The target is a FabA-like domain-containing protein from Chromatiaceae.

Target sequence: MQTSRMPTRRISIPLEHPVFEGHFPGRPIMPGSLLIDLVLAAWENSGGDPVTSVPSVKFHRPVAPGDTLVLHFTPTITGTGAGVRFTCLREETLVCSGLLAPQAP

Starting binder sequence: SLNPDYDDVARFAREAMEEASSKEEAAEKLREKIEERYGVKVDVEIEPVVTKRGIPLLTIEVADKEEPDTPVEIALDDEFFKEFVERFGQ

Predicted structure:
Amino acid sequence: MQTSRMPTRRISIPLEHPVFEGHFPGRPIMPGSLLIDLVLAAWENSGGDPVTSVPSVKFHRPVAPGDTLVLHFTPTITGTGAGVRFTCLREETLVCSGLLAPQAP
Amino acid sequence: SLNPDYDDVARFAREAMEEASSKEEAAEKLREKIEERYGVKVDVEIEPVVTKRGIPLLTIEVADKEEPDTPVEIALDDEFFKEFVERFGQ
């Protein structure tokens, strides 16, 4: 697997976060923007190069407090050059996917 | 269930922004383009957001009217964010 090293990371969605309080009683859902920031943090913590843009993201299913996500990162090509594709799985179900890129030229 | 193609939505969003005079009209035009392409009735919301880490995104939420509790959210990049704000924001 020398040429295809894909880091795998786990993210635990906090049970208590200000975004869940008072916003939607009976419907505590992780905002897509917060989920993206968690993905970026996981990428940087795994030694990934700084990300300055997120060319695309698709949220296939809602993410809730207490969920645990498994992240996979795969090198890829974006419209602006080299980048990284990510997928987020909850119990092997795809919940989020997208592209990370260095600053566009 | 509804699973819009990312490239379709990005193209439709740019077209909708070019055609619309307000953010409400842009969402309406985007809805029409998605409905025409996929043959389903949807509700669409467009929102510019900046993440806590400072990443500007143009978020698009698409919900099949027959499955309103399972929307799909698509985030377009900072160039879409900038264009939306320039056309319809302060």

All structures and binding effects described here are computed rather than measured.

The first mutant, E73D in the binder's third strand, is predicted to weaken binding. E73 pairs backbone to backbone with target F59 and also packs against it. With aspartate, the binder has no reliable placement on the target. The charge is unchanged, so the extra reach of glutamate probably matters.

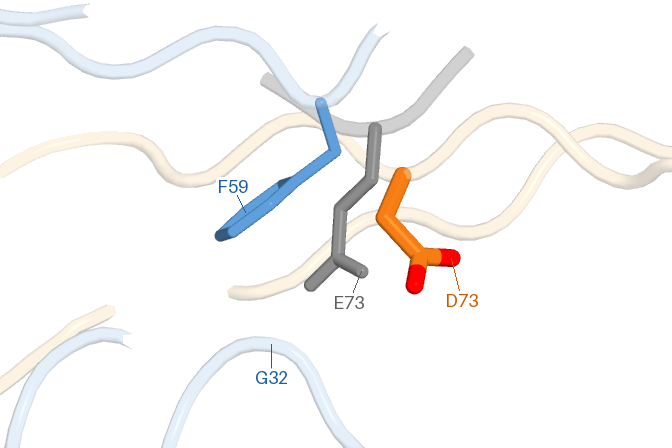
E73D beside target G32 and F59, with the old side chain in gray, the new one in orange and target residues in blue. These views use one predicted model apiece and draw its polar contacts as dashes; the text follows the consensus of the predictions, so the two can differ.

With E73P at the same position, computed binding goes down. No dependable complex emerges, but proline lacks an amide hydrogen and restricts the backbone, so it plausibly disrupts the strand pairing with target F59.

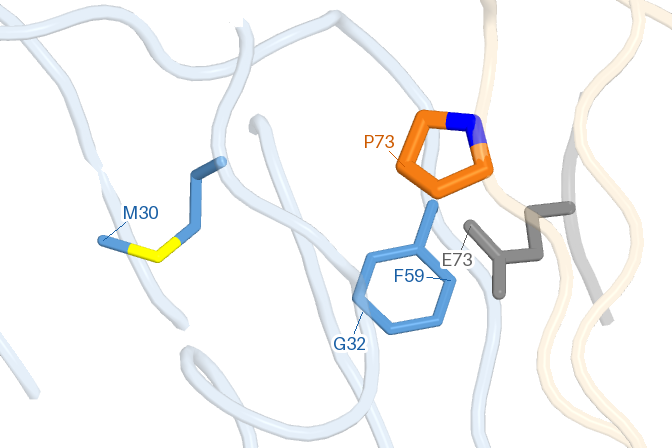
E73P with target M30, G32 and F59.

I55S, in the second strand, is predicted to be harmful. The isoleucine rests on a hydrophobic patch formed by target L40 and V54. The mutant's position on the target is uncertain, though a small polar serine would presumably cover that patch poorly.

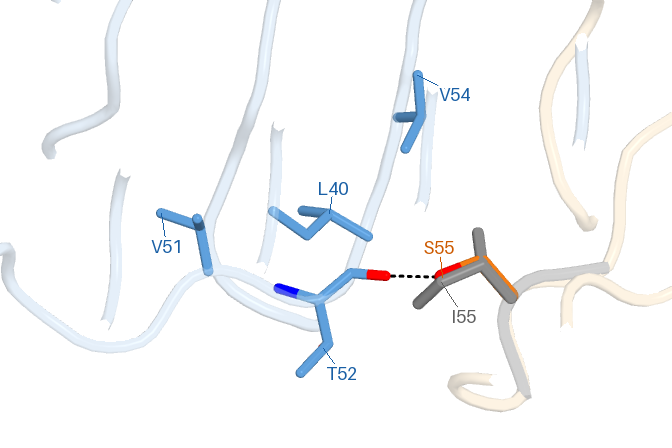
I55S near target L40, V51, T52 and V54.

The loop edit R53H is predicted to weaken binding, leaving the starting sequence as the best design so far. The arginine lies along target D37, L40 and A41, hydrogen-bonds with D37 and forms a salt bridge with target E44. Histidine's stiffer ring may sit badly against this helix, but without a trustworthy bound structure it is unclear which contacts matter.

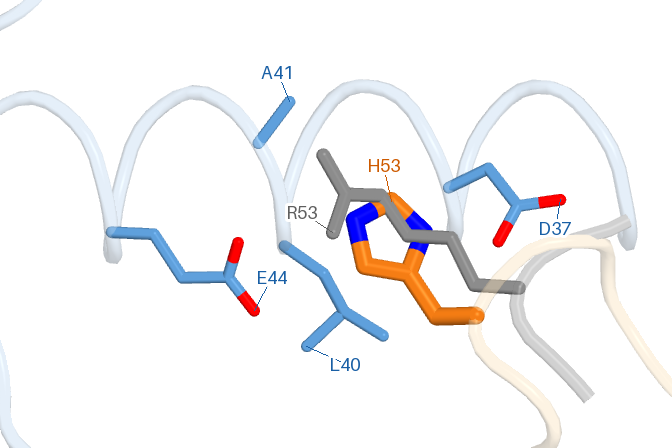
R53H alongside target D37, L40, A41 and E44.

Computed binding goes up sharply with T59M, in the second strand. The threonine has no consistent contact with the target, whereas methionine reaches target G32 and F59. A long, flexible, nonpolar side chain seems well suited to filling the space between a glycine and an aromatic ring. This mutant becomes the best design so far.

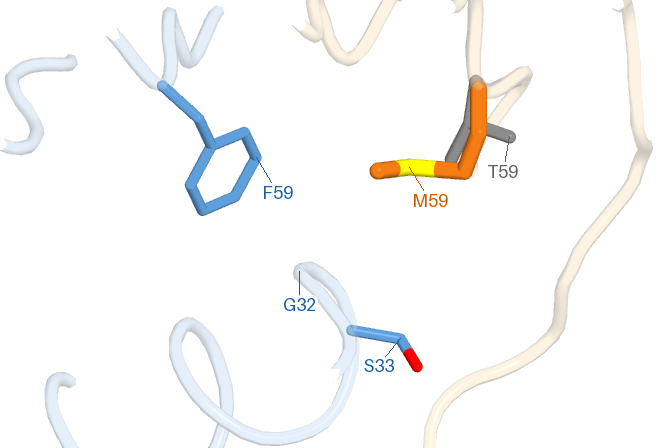
T59M with target G32, S33 and F59.

On that background, N3D in the N-terminal loop leaves predicted binding about the same and is not kept. The asparagine's hydrogen bond to target K58 becomes a salt bridge. The added attraction may be offset by the cost of stripping water from the charged groups.

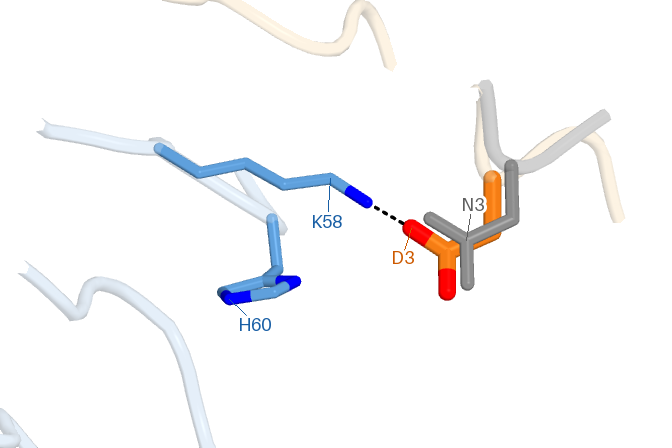
N3D beside target K58 and H60.

A75V, in the third strand, is predicted to weaken binding greatly. The alanine makes a backbone hydrogen bond with target V57 and packs against it. Valine keeps both interactions and also touches target I36 and F59. Those extra contacts probably reflect crowding, with a branched side chain wedged into a space suited to a methyl group.

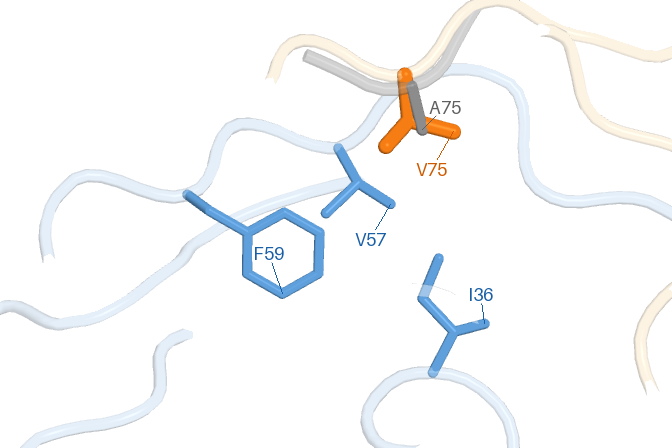
A75V among target I36, V57 and F59.

Y6F, in the first helix, is predicted to strengthen binding. The tyrosine rests against target S56 and hydrogen-bonds to the backbone of target P55. Phenylalanine gives up that bond and keeps the packing, which suggests that the ring does the useful work and the hydroxyl does not repay the cost of its burial. Y6F joins T59M in the best design so far.

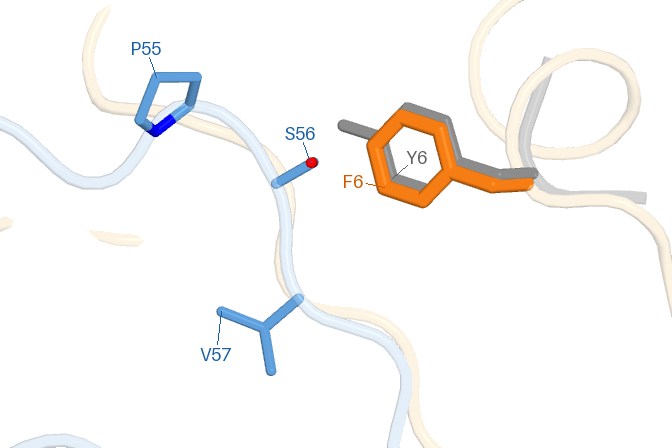
Y6F next to target P55, S56 and V57.

With D5H, in the loop just before that helix, computed binding goes down steeply. Both aspartate and histidine only graze target K58, so the contacts do not explain the result. The negative charge might attract the lysine from a distance, or help stabilize the start of the binder's own helix.

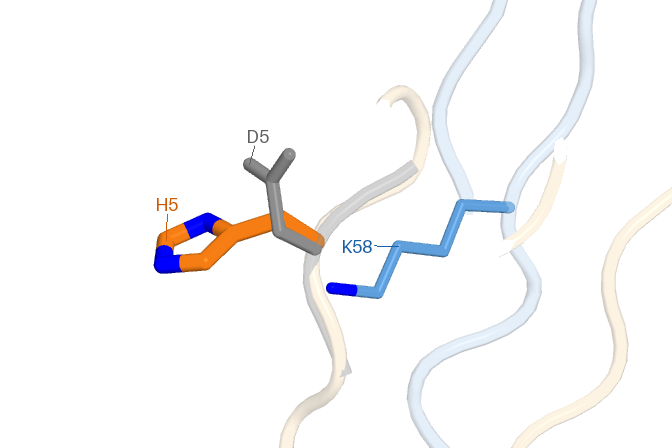
D5H near target K58.

E73F, in the third strand, is predicted to be very harmful. The backbone pairing and packing with target F59 both survive, and binder M59, whose contact with that ring varies between models, touches it here. The contacts therefore offer no clear cause. Taken with aspartate and proline, the result suggests a preference for glutamate's combination of length, flexibility and a polar tip.

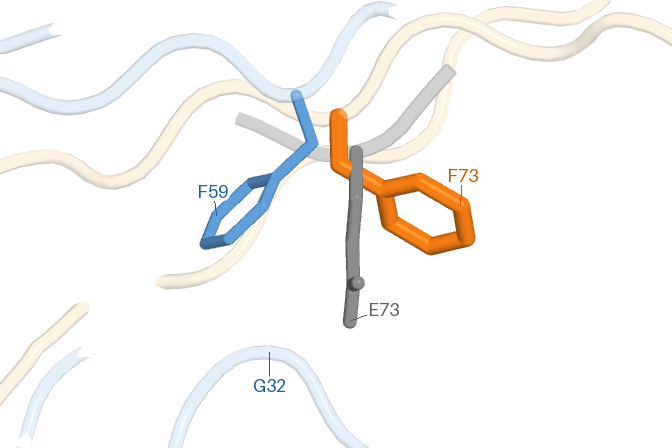
E73F with target G32 and F59.

Two residues along, A75L sends computed binding far down. Where alanine sits closely against target V57, leucine leaves the binder without a well-defined bound position. As with valine, the likely problem is bulk that the paired strands cannot comfortably accommodate.

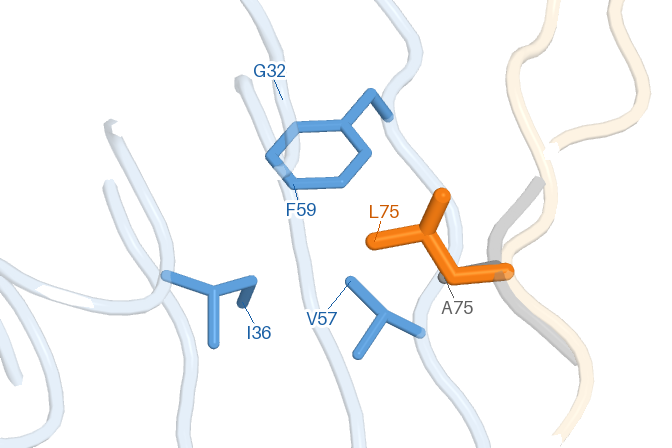
A75L among target G32, I36, V57 and F59.

I74T, between those two positions, is predicted to weaken binding. The isoleucine packs against target K58, and threonine keeps that contact while adding a hydrogen bond. Elsewhere, binder N3 gains a hydrogen bond to target H60, binder F6 meets target K58 and binder I55 meets target T52, while binder V72 loses its contact with the lysine. Nonpolar cover for the lysine's long carbon chain may be worth more than these additions.

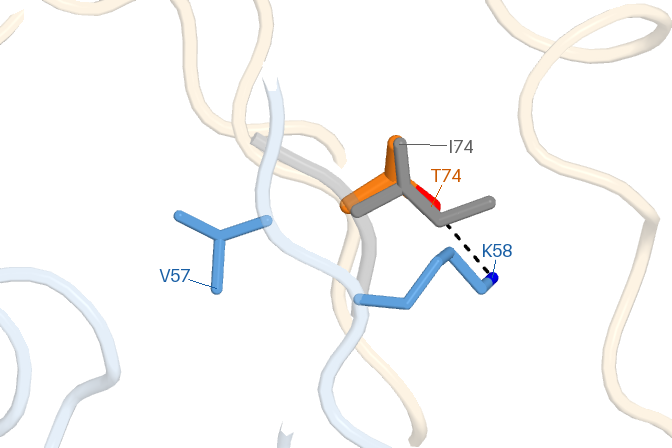
I74T beside target V57 and K58.

At the same position, I74F is predicted to be helpful. Phenylalanine lies against target K58 just as isoleucine does, and the contact between binder M59 and target F59 returns. The broad ring probably covers the lysine's carbon chain better, which also fits the decline with the smaller, polar threonine. I74F is carried forward with T59M and Y6F in the best design so far.

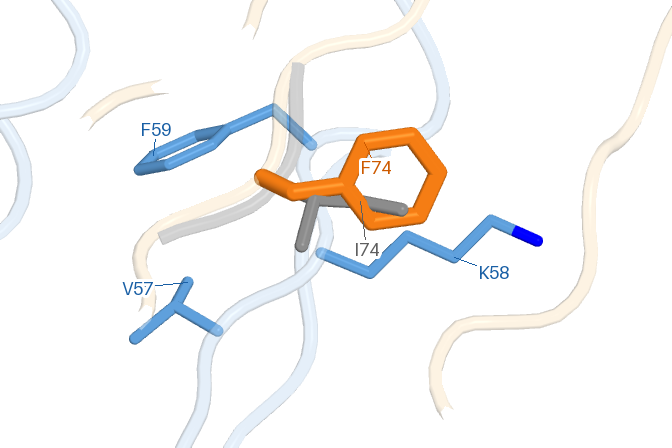
I74F with target V57, K58 and F59.

D77N, in the loop after the third strand, is predicted to be harmless but brings no clear gain, so the aspartate stays. Both side chains lean on target P55. Their shapes are similar, and the charge appears to matter little for this contact.

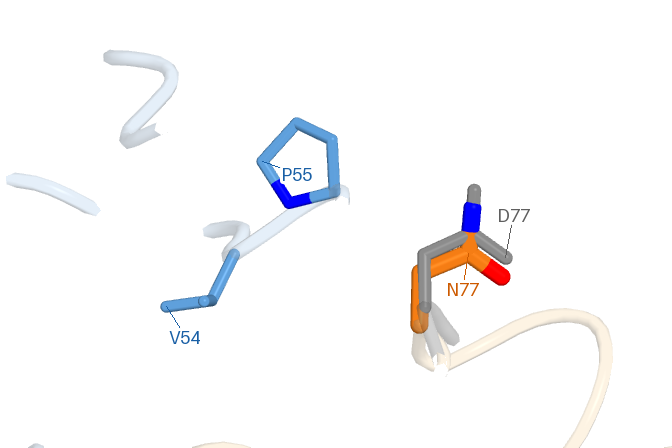
D77N near target V54 and P55.

Computed binding is essentially unchanged by the charge reversal R53E. The arginine's contacts with target D37, L40 and A41 disappear, and its salt bridge gives way to a negative charge close to target E44. Binder T51 also loses its packing against target S33 and its hydrogen bond to target D37, while binder I55 trades target L40 for target S53. The contacts do not explain why so much loss is tolerated. The target helix may matter less once the three retained edits are present, as they are not in the R53H mutant. The arginine is kept.

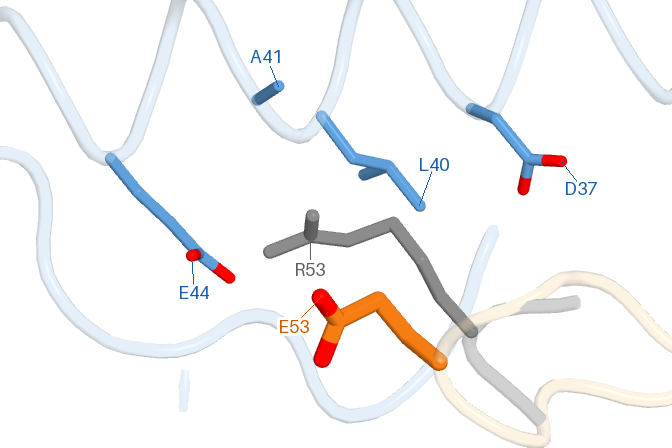
R53E alongside target D37, L40, A41 and E44.

D78V, in the third helix, makes no appreciable difference to predicted binding and is not adopted. The aspartate only brushes target S53, and valine makes no lasting contact, as might be expected at the rim of the interface.

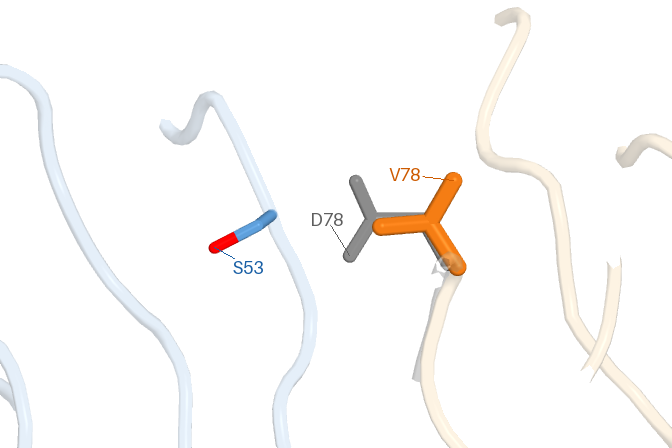
D78V near target S53.

The best design overall combines Y6F, T59M and I74F. It is predicted to bind far better than the starting design, and its interface is modelled with confidence.

Final binder sequence: SLNPDFDDVARFAREAMEEASSKEEAAEKLREKIEERYGVKVDVEIEPVVTKRGIPLLMIEVADKEEPDTPVEFALDDEFFKEFVERFGQ

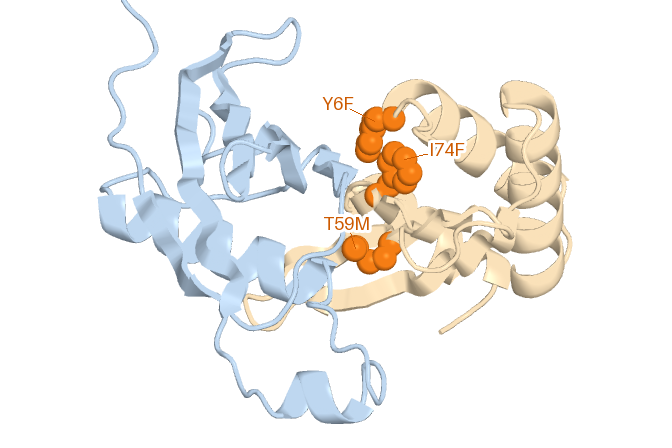
The whole final complex, with the target in pale blue, the binder in pale orange and the Y6F, T59M and I74F side chains as orange spheres.

For this target, the predictions favor a binder that pairs a strand with the target's own, through backbone hydrogen bonds from binder positions 73 and 75 to target F59 and V57. Among the residues tried, position 73 does best with glutamate, which in the final model also hydrogen-bonds to the backbone of target G32, and position 75 does best with the small alanine.

Around that pairing, they favor well-placed nonpolar side chains. Methionine at binder position 59, against target G32 and F59, gives the largest predicted gain. Phenylalanine is preferred at binder position 74, against target K58, and at position 6, against target S56 and V57. Binder I55 is worth keeping over target L40 and V54, as is binder D5, although its role is unexplained. The charge changes tried at binder positions 3, 77 and 78 make little difference, and position 53 accepts glutamate in the improved design.

The predictions argue against histidine at binder positions 5 and 53, small polar residues at 55 and 74, a shorter, aromatic or backbone-constraining residue at 73, and added bulk at 75, even where it creates more contacts.